Designing a two-helix minibinder for a BRO-N domain protein

Two glycines sit side by side in a helix of this target, leaving a patch with no side chains where a binder can come close. Around them lie greasy leucines, valines and alanines, with a lysine a short way off and more charged residues towards the edges. The target is a BRO-N domain-containing protein from Pasteurellaceae, and the binder is a minibinder of 89 residues whose two long helices lie against it. Everything said here about structure and binding is computed by a structural model, not measured; it is likely, but unverified.

Target sequence: MSNQLTFQSIALTAISRNNQTYISASDLARALQYADASSIVRIFSRNEDEFTADMSDTVKLTVSGNLETTSRIFSLRGCHLIAMFARTPVAKEFRKWVLDILDKEVSQNSVEKQPLADTTTDQEAVQVITKLFHSLNGGYELATEIQRNQPYLARELEKQIGGHFIYNLQGPTRNALDAARKYIQAKSERIAIVRGMVSLLDGLPTPQPTVPVRKQYGRRDF

Starting binder sequence: DEDEDEEEEIEELLEELRKNLDAYEERLEKARRAYKKYEDGEITKSELMKEIRELIDSMSTLISSFYKFAELIEKNYLKKRRRRRRRRR

In silico complex, binder last:
Amino acid sequence: MSNQLTFQSIALTAISRNNQTYISASDLARALQYADASSIVRIFSRNEDEFTADMSDTVKLTVSGNLETTSRIFSLRGCHLIAMFARTPVAKEFRKWVLDILDKEVSQNSVEKQPLADTTTDQEAVQVITKLFHSLNGGYELATEIQRNQPYLARELEKQIGGHFIYNLQGPTRNALDAARKYIQAKSERIAIVRGMVSLLDGLPTPQPTVPVRKQYGRRDF
Amino acid sequence: DEDEDEEEEIEELLEELRKNLDAYEERLEKARRAYKKYEDGEITKSELMKEIRELIDSMSTLISSFYKFAELIEKNYLKKRRRRRRRRR
Repeated sequence: MSNQLTFQSIALTAISRNNQTYISASDLARALQYADASSIVRIFSRNEDEFTADMSDTVKLTVSGNLETTSRIFSLRGCHLIAMFARTPVAKEFRKWVLDILDKEVSQNSVEKQPLADTTTDQEAVQVITKLFHSLNGGYELATEIQRNQPYLARELEKQIGGHFIYNLQGPTRNALDAARKYIQAKSERIAIVRGMVSLLDGLPTPQPTVPVRKQYGRRDF
Repeated sequence: DEDEDEEEEIEELLEELRKNLDAYEERLEKARRAYKKYEDGEITKSELMKEIRELIDSMSTLISSFYKFAELIEKNYLKKRRRRRRRRR
């Protein structure tokens, strides 16, 4: 799943891999004010002994339409290290920005341990979100059943109500279920007194895994 | 002070979410029963479509309130991280 990060008005595509955020050499070059990715690759090659295996990788990225290119990507730690060697004026600000994102990622991955509200509010929120998860999954199942068993009715509903309404039953329900699952997972590990409720959540129906990988992270609506 | 305002705002959105969730669950139950009755020939297609429309409207309201809640939680989380970094300096 990809999302967008922004550094000083420059949009960077965040690539989620192995529970880490990666940025392509091309995007990193743009952020650091180099002409192209080759400058970044040169910095990496000259200092490769300082990079751990998880700081850099090579992947195939789809650029336009069906075109794929092989690109070097860097974790946020790798991006910070590249910026340590960069000689551009913006490198200092870029390093600060990367550290802010790393702090955010650590906190988001440990949100389940440091709730924003007090324990009582988090318990209520987990209970409500759990019920929401179950109920939205029930609506998704009904929509799926109607589409399977009554395809002409499903099409007629879309036309009469407007495509947005029938689409909203299926699409936003799936997106909302994914967001609810992430929230419950993050909170449940932070609230020791709701561990019994986490066990109940594991028993709830999961939505079908039809969400594209590119929709799981980044600046997006749920 | 600011924490009290944030907690109150969270509680308001959580109560709104609970209210909309209850309404959605009621409409989902009605829509499920209507669909069964339609398959059994007990109600018309027009009657079923009316119940489905109400369900979709209720679902839209619920999802909107959930996004507001989720957005508030993410905003407050980022705000607390910035305050923590300032205090360490």

The glycines are the target's G138 and G139. In the starting design, L28 on the binder's first helix packs on both. Nearby, the binder's D22 and E25 form salt bridges with the target's K131. On the second helix, F66 and F69 reach the target's I129, and I73 packs on its Y183. This starting design is the first template. Each step below mutates the current template, which changes only when a step says so.

Problem: N76 lies on the binder's second helix and has no steady contact with the target. What does the mutation N76Y do, putting a large aromatic ring there?

Solution: The mutant ranks level with the template, which stays as it is. Y76 finds no steady contact either. Elsewhere, F66 gains packing on the target's A176 while K45 loses a salt bridge with E156. A side chain that doesn't meet the target probably has little direct say in binding.

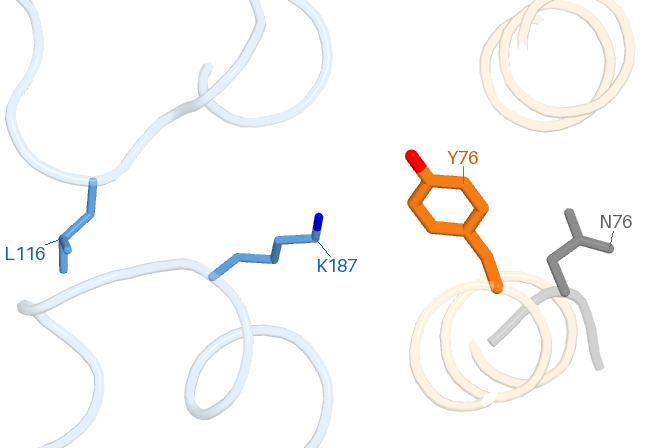
Close-up of N76Y near the target's L116 and K187, with the old side chain in gray, the new one in orange and the target's residues in blue. The close-ups each come from a single predicted structure, whose polar contacts are dashed; the text follows the consensus of the predictions, so the two can differ.

Problem: I73, on the second helix, packs on the target's Y183, with K187 close by. What follows from I73D, which trades a greasy side chain for a negative one?

Solution: The mutant is more likely to bind, by the model, and becomes the new template. D73 forms a salt bridge with the target's K187 and an H-bond to Y183, though it also sits near the like charge of D122. The likely reason is that an acid suits a lysine and a tyrosine hydroxyl better than isoleucine does.

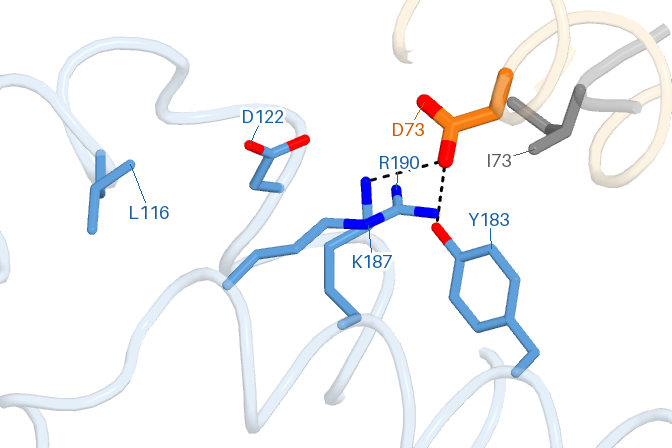
Close-up of I73D with the target's L116, D122, Y183, K187 and R190.

Problem: Three mutations come together: Y38R+L55Y+L62V. On the first helix, Y38 packs on the target's L153. On the second, L55 packs on L169, and L62 packs on L132 and L136. How does the trio fare?

Solution: It is predicted to bind more tightly, and all three mutations carry forward in the new template. Y55 now packs on the target's G139 and L142 and makes H-bonds to the backbone of G139 and A143. V62 keeps only L132, and R38 has no steady contact. Tyrosine's ring and hydroxyl plausibly suit the open glycine patch, but the gain belongs to the trio, since no step tests the three apart.

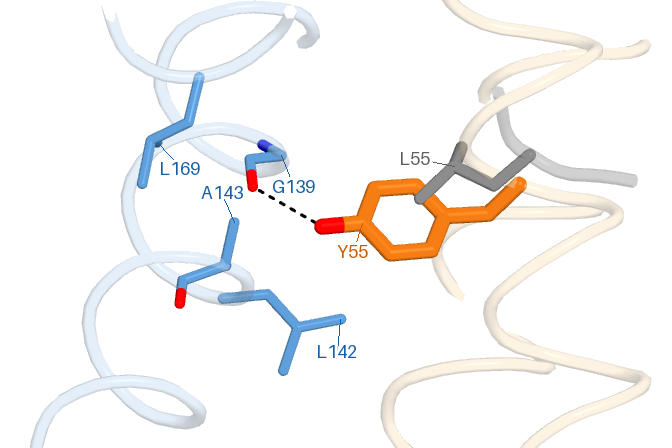
Close-up of L55Y with the target's G139, L142, A143 and L169.

Problem: E11, on the first helix, sits near the target's D118, and both are negative. Does E11N, which removes the binder's charge, change the prediction?

Solution: Hardly at all: the mutant comes out even with the template, which is kept. N11 makes only slight contact with the target's T121. Easing one repulsion seems to count for little here, perhaps because the new side chain gains so little in return.

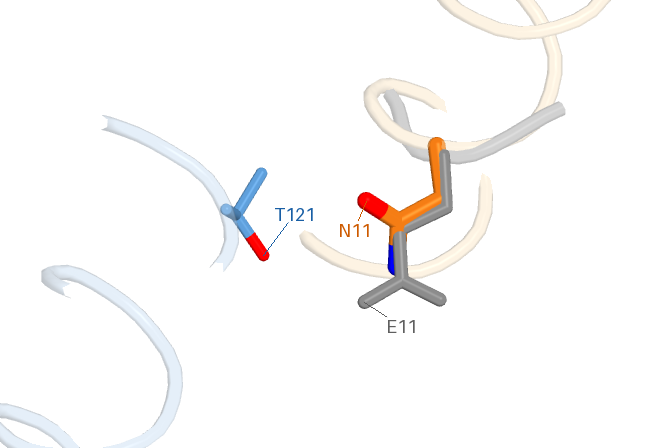
Close-up of E11N with the target's T121.

Problem: F69, on the second helix, packs on the target's A125, I129 and Y183. What happens with F69R, a long, charged side chain in the same place?

Solution: The mutant is expected to be a weaker binder, so the template stands. R69 makes an H-bond to Y183 but no longer packs on A125 or I129. A positive charge is probably a poor match for those two greasy neighbours.

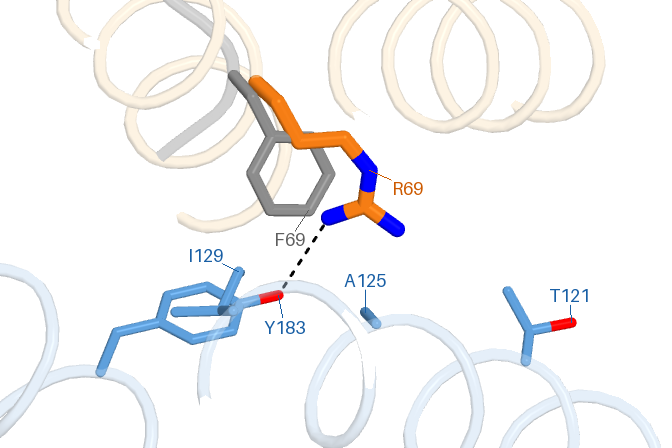
Close-up of F69R with the target's T121, A125, I129 and Y183.

Problem: R88 is near the end of the second helix, without steady contact with the target. Is anything gained or lost with R88F?

Solution: Neither, to any clear degree. The mutant ranks about equal, and the template remains. F88 has no steady contact, and the one gain listed is elsewhere, where L14 packs on the target's E124. As with N76, the position appears to lie outside the working interface.

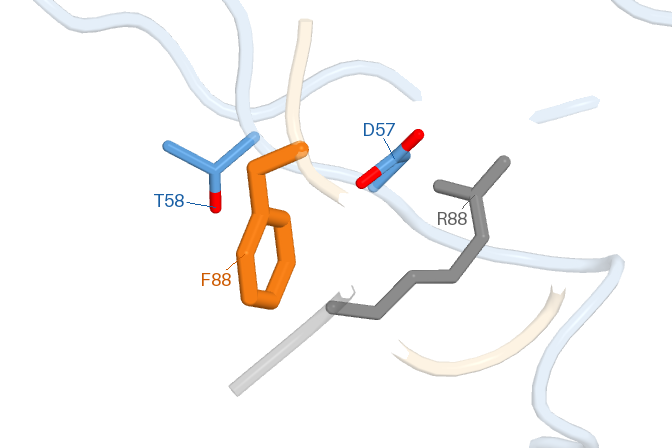
Close-up of R88F, with the old binder laid onto the new pose, near the target's D57 and T58.

Problem: Next come Y35L+Y55K+R88Y. Y35, on the first helix, packs on the target's L142, E145, I146 and Q150. Y55 packs on G139 and L142 and H-bonds to the backbone of G139 and A143. R88 touches nothing steadily. What does the trio do?

Solution: It ranks far worse, and the template is unchanged. L35 keeps only I146, K55 just grazes G139 and L169, and Y88 still has no steady contact. Losing the reach of two aromatic rings likely hurts, though the step can't say how the damage divides.

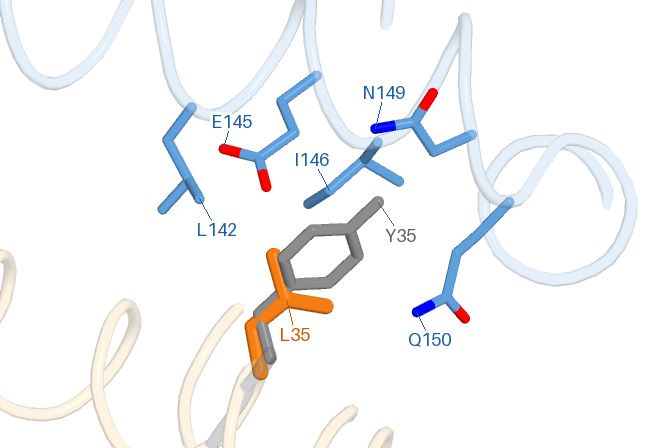
Close-up of Y35L with the target's L142, E145, I146, N149 and Q150.

Problem: Y77, on the second helix, packs on the target's R190 in the template. Can a smaller ring do the same work, as in Y77H?

Solution: By the model it can, more or less: the mutant is about as likely to bind, and the template stays. H77 still packs on R190 and adds an H-bond to it, while F69 loses its packing on I129. Both side chains offer a flat ring to the arginine, which may be why the swap is tolerated.

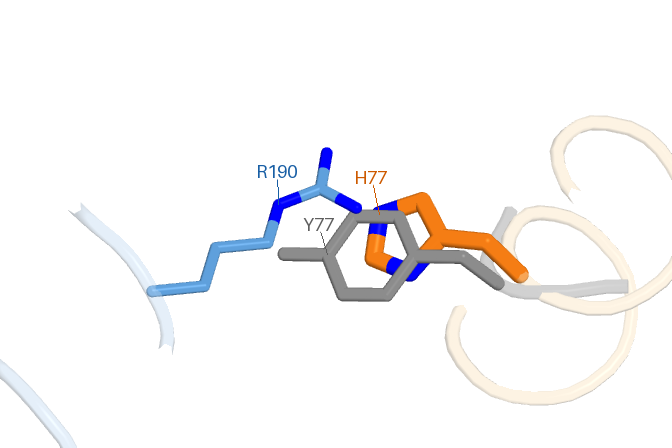
Close-up of Y77H with the target's R190.

Problem: Consider R32Q+I56T+D73A. R32, on the first helix, packs on the target's L142. On the second, I56 packs on F165, and D73 holds its salt bridge with K187 and H-bond to Y183. What becomes of the prediction?

Solution: The trio comes out behind, and the template holds. Q32, T56 and A73 all make only light contact with the target. Each new side chain is smaller, and alanine can't pair with K187 at all, so a general loss of contact is the likely cause, with no single mutation to blame.

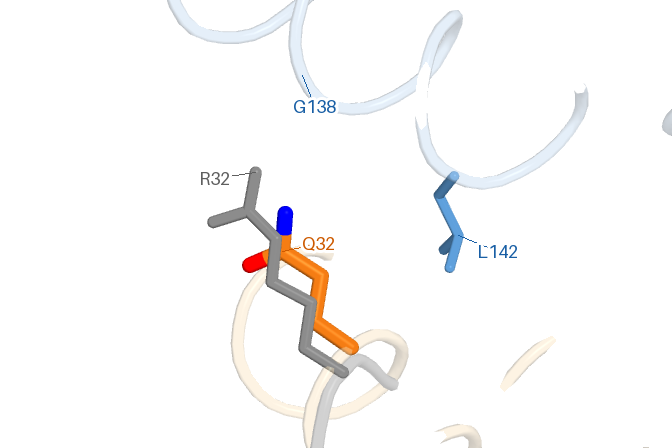
Close-up of R32Q with the target's G138 and L142.

Problem: In L28K+L48I+R53A, the first mutation falls on the glycine patch, where L28 packs on the target's G138, G139 and L142. On the second helix, L48 brushes L153, and R53 brushes Q160 and I161. How does this set rank?

Solution: Worse than the template, which is retained. K28 H-bonds to the side chain and backbone of the target's S135 but gives up its packing on the glycines and L142. I48 packs on L153, and A53 has no steady contact. A charged lysine is probably less at home on this patch than leucine, though the three are not tested separately.

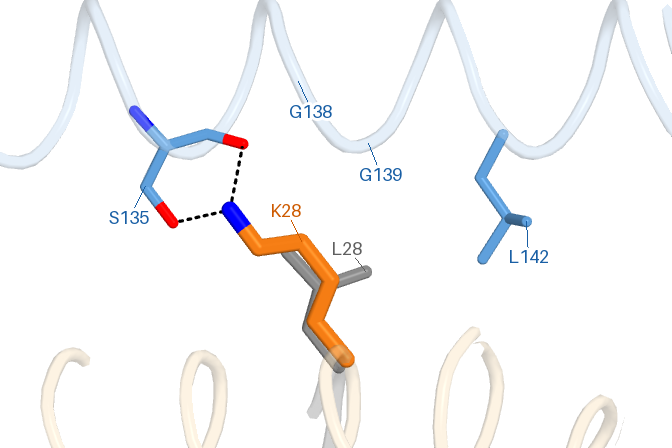
Close-up of L28K with the target's S135, G138, G139 and L142.

Problem: Back at position 69, F69 packs on the target's A125, I129 and Y183. What if the replacement is greasy but smaller, as in F69I?

Solution: The prediction barely moves, and the template is kept. I69 touches only Y183, and lightly, while L17 gains packing on L132. Set beside F69R, this suggests that the position tolerates a smaller greasy side chain better than a charged one.

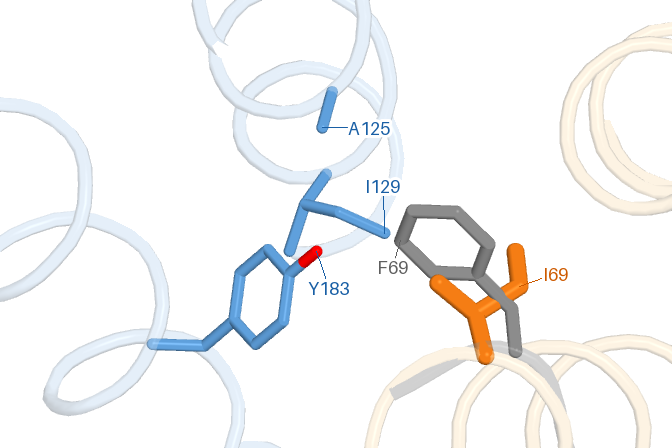
Close-up of F69I with the target's A125, I129 and Y183.

Problem: L14 and L17 sit on the first helix, L14 packing on the target's A125 and V128, and L17 on V128. R88 has no steady contact. What do L14I+L17K+R88I do together?

Solution: The mutant is far less likely to bind, by the model, so the template stays. The model no longer places the binder with confidence, and the new contacts can't be read. A lysine facing V128 is a plausible culprit, but the step doesn't isolate it.

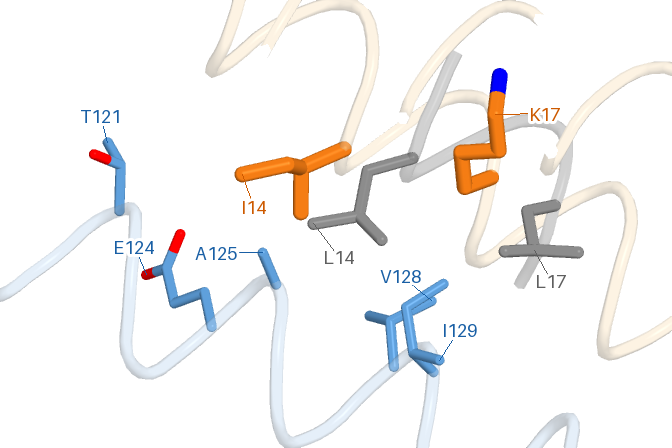
Close-up of L14I and L17K with the target's T121, E124, A125, V128 and I129.

Problem: E25, on the first helix, has a salt bridge with the target's K131, an H-bond to S135, and packing on both. Can E25L make up in greasy contact what it gives up in charge?

Solution: Not according to the prediction, which has it binding more weakly; the template remains. L25 still packs on K131 and S135, but the salt bridge and H-bond are gone, and the binder shifts in its pose. Leucine has no charge to offer a lysine, the likeliest reason for the drop.

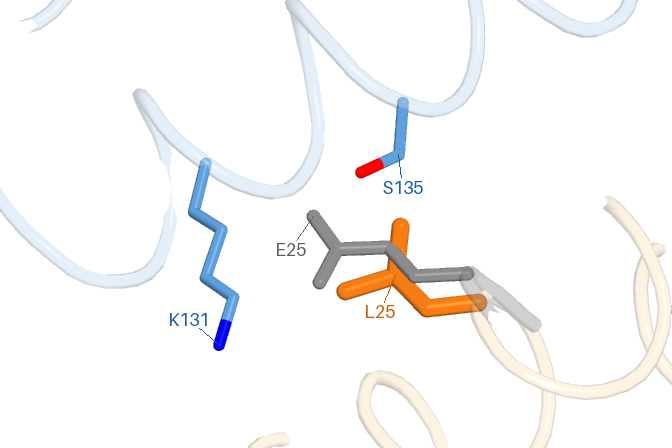
Close-up of E25L with the target's K131 and S135.

Problem: I63, on the second helix, packs on the target's L136 and A176. Does the longer, more flexible side chain of I63M suit the spot?

Solution: The mutant ranks worse, and the template is unchanged. M63 keeps both contacts and adds L132, so its own contacts don't explain the result. The binder's pose shifts, however, and L28 loses its packing on L142.

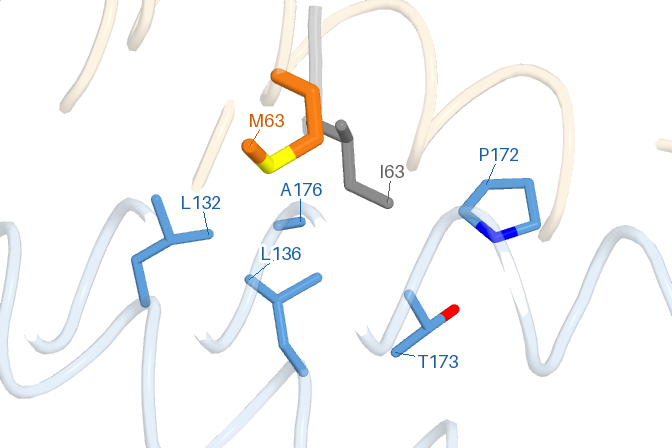
Close-up of I63M with the target's L132, L136, P172, T173 and A176.

Problem: D22, on the first helix, forms a salt bridge with the target's K131, as E25 does. What does D22H cost?

Solution: Little or nothing, as predicted: the two designs rank alike, and the template stays. H22 has no steady contact with the target. E25 still has its own salt bridge with K131, which may be why losing this one matters so little.

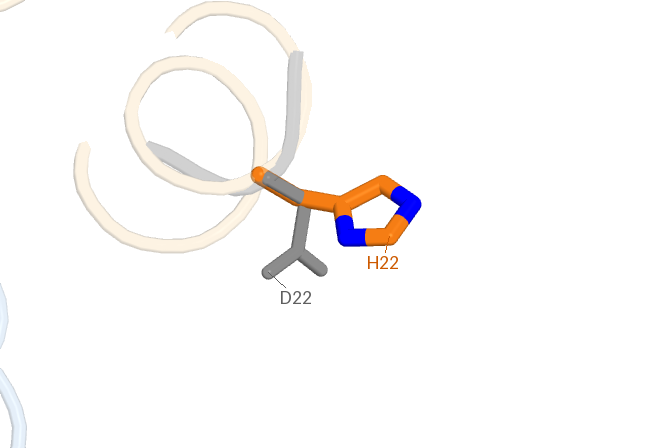
Close-up of D22H, with the old binder laid onto the new pose; no target residue is close enough to be drawn.

Problem: M59, on the second helix, packs on the target's L136, G139 and T173. What does M59N do, replacing a greasy side chain with a short polar one?

Solution: It is expected to be a stronger binder, and becomes the new template. N59 makes an H-bond to T173 and packs on L169, while I63 gains packing on P172. A polar side chain beside a threonine is a sensible match, and the H-bond is the likely source of the gain.

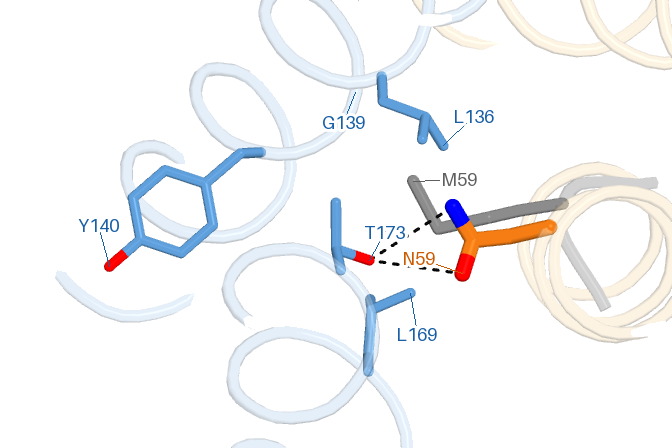
Close-up of M59N with the target's L136, G139, Y140, L169 and T173.

Problem: Y24, on the first helix, packs on the target's S135 and L136. Does Y24H, with its smaller and more polar ring, hold that place?

Solution: The mutant comes out behind in the prediction, and the template is kept. H24 makes only light contact with S135 and L136, and L28 loses its packing on G139 and L142. The smaller ring probably covers less of the surface.

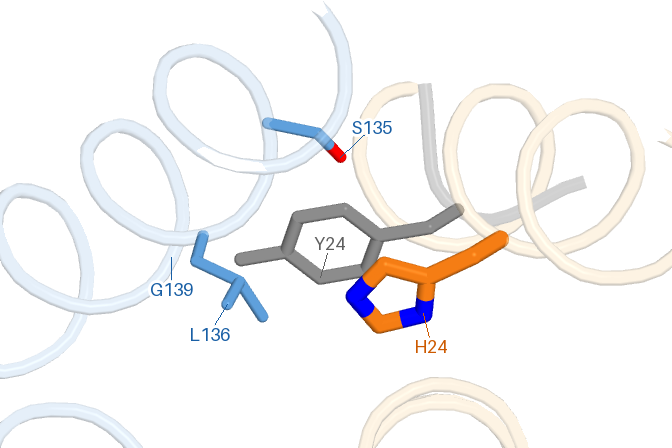
Close-up of Y24H with the target's S135, L136 and G139.

The best design overall is therefore the template reached with M59N, which also carries I73D, Y38R, L55Y and L62V. It ranks far better than the starting design, and its interface is modelled with confidence.

Final binder sequence: DEDEDEEEEIEELLEELRKNLDAYEERLEKARRAYKKREDGEITKSELMKEIREYIDSNSTVISSFYKFAELDEKNYLKKRRRRRRRRR

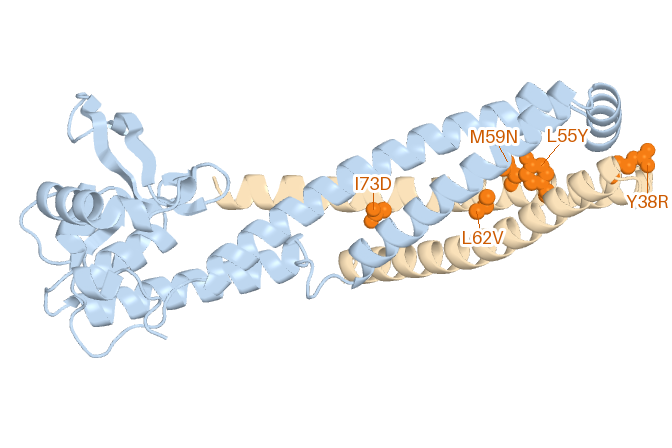
The whole final complex, with the target in pale blue, the binder in pale orange and the side chains that differ from the start as orange spheres.

What does this target want from a binder? The predictions favor a greasy core with polar partners placed exactly where the target offers them. On the first helix, L14, L17 and L28 cover V128 and the glycine patch; the sets that put lysine at 17 or 28 rank worse, though other mutations came with them. Y24 is favored over histidine, and E25 over leucine, because K131 and S135 seem to want a charged, polar partner. Y35 appears to be worth keeping for its broad contact, with the doubt that it was only changed in company.

On the second helix, position 69 accepts phenylalanine or isoleucine but not arginine, and position 63 prefers isoleucine to methionine. Asparagine suits position 59, beside T173. Aspartate suits position 73, where it meets Y183 and K187. Tyrosine at 55 looks well placed on G139, although it too was only tested in groups. Positions 11, 22 and 77 each tolerate the one replacement tried, and N76 and R88 touch nothing steadily, so changes there promise little. Above all, the predictions advise against putting a charge on the greasy surface, or removing one that already has a partner such as E25's K131.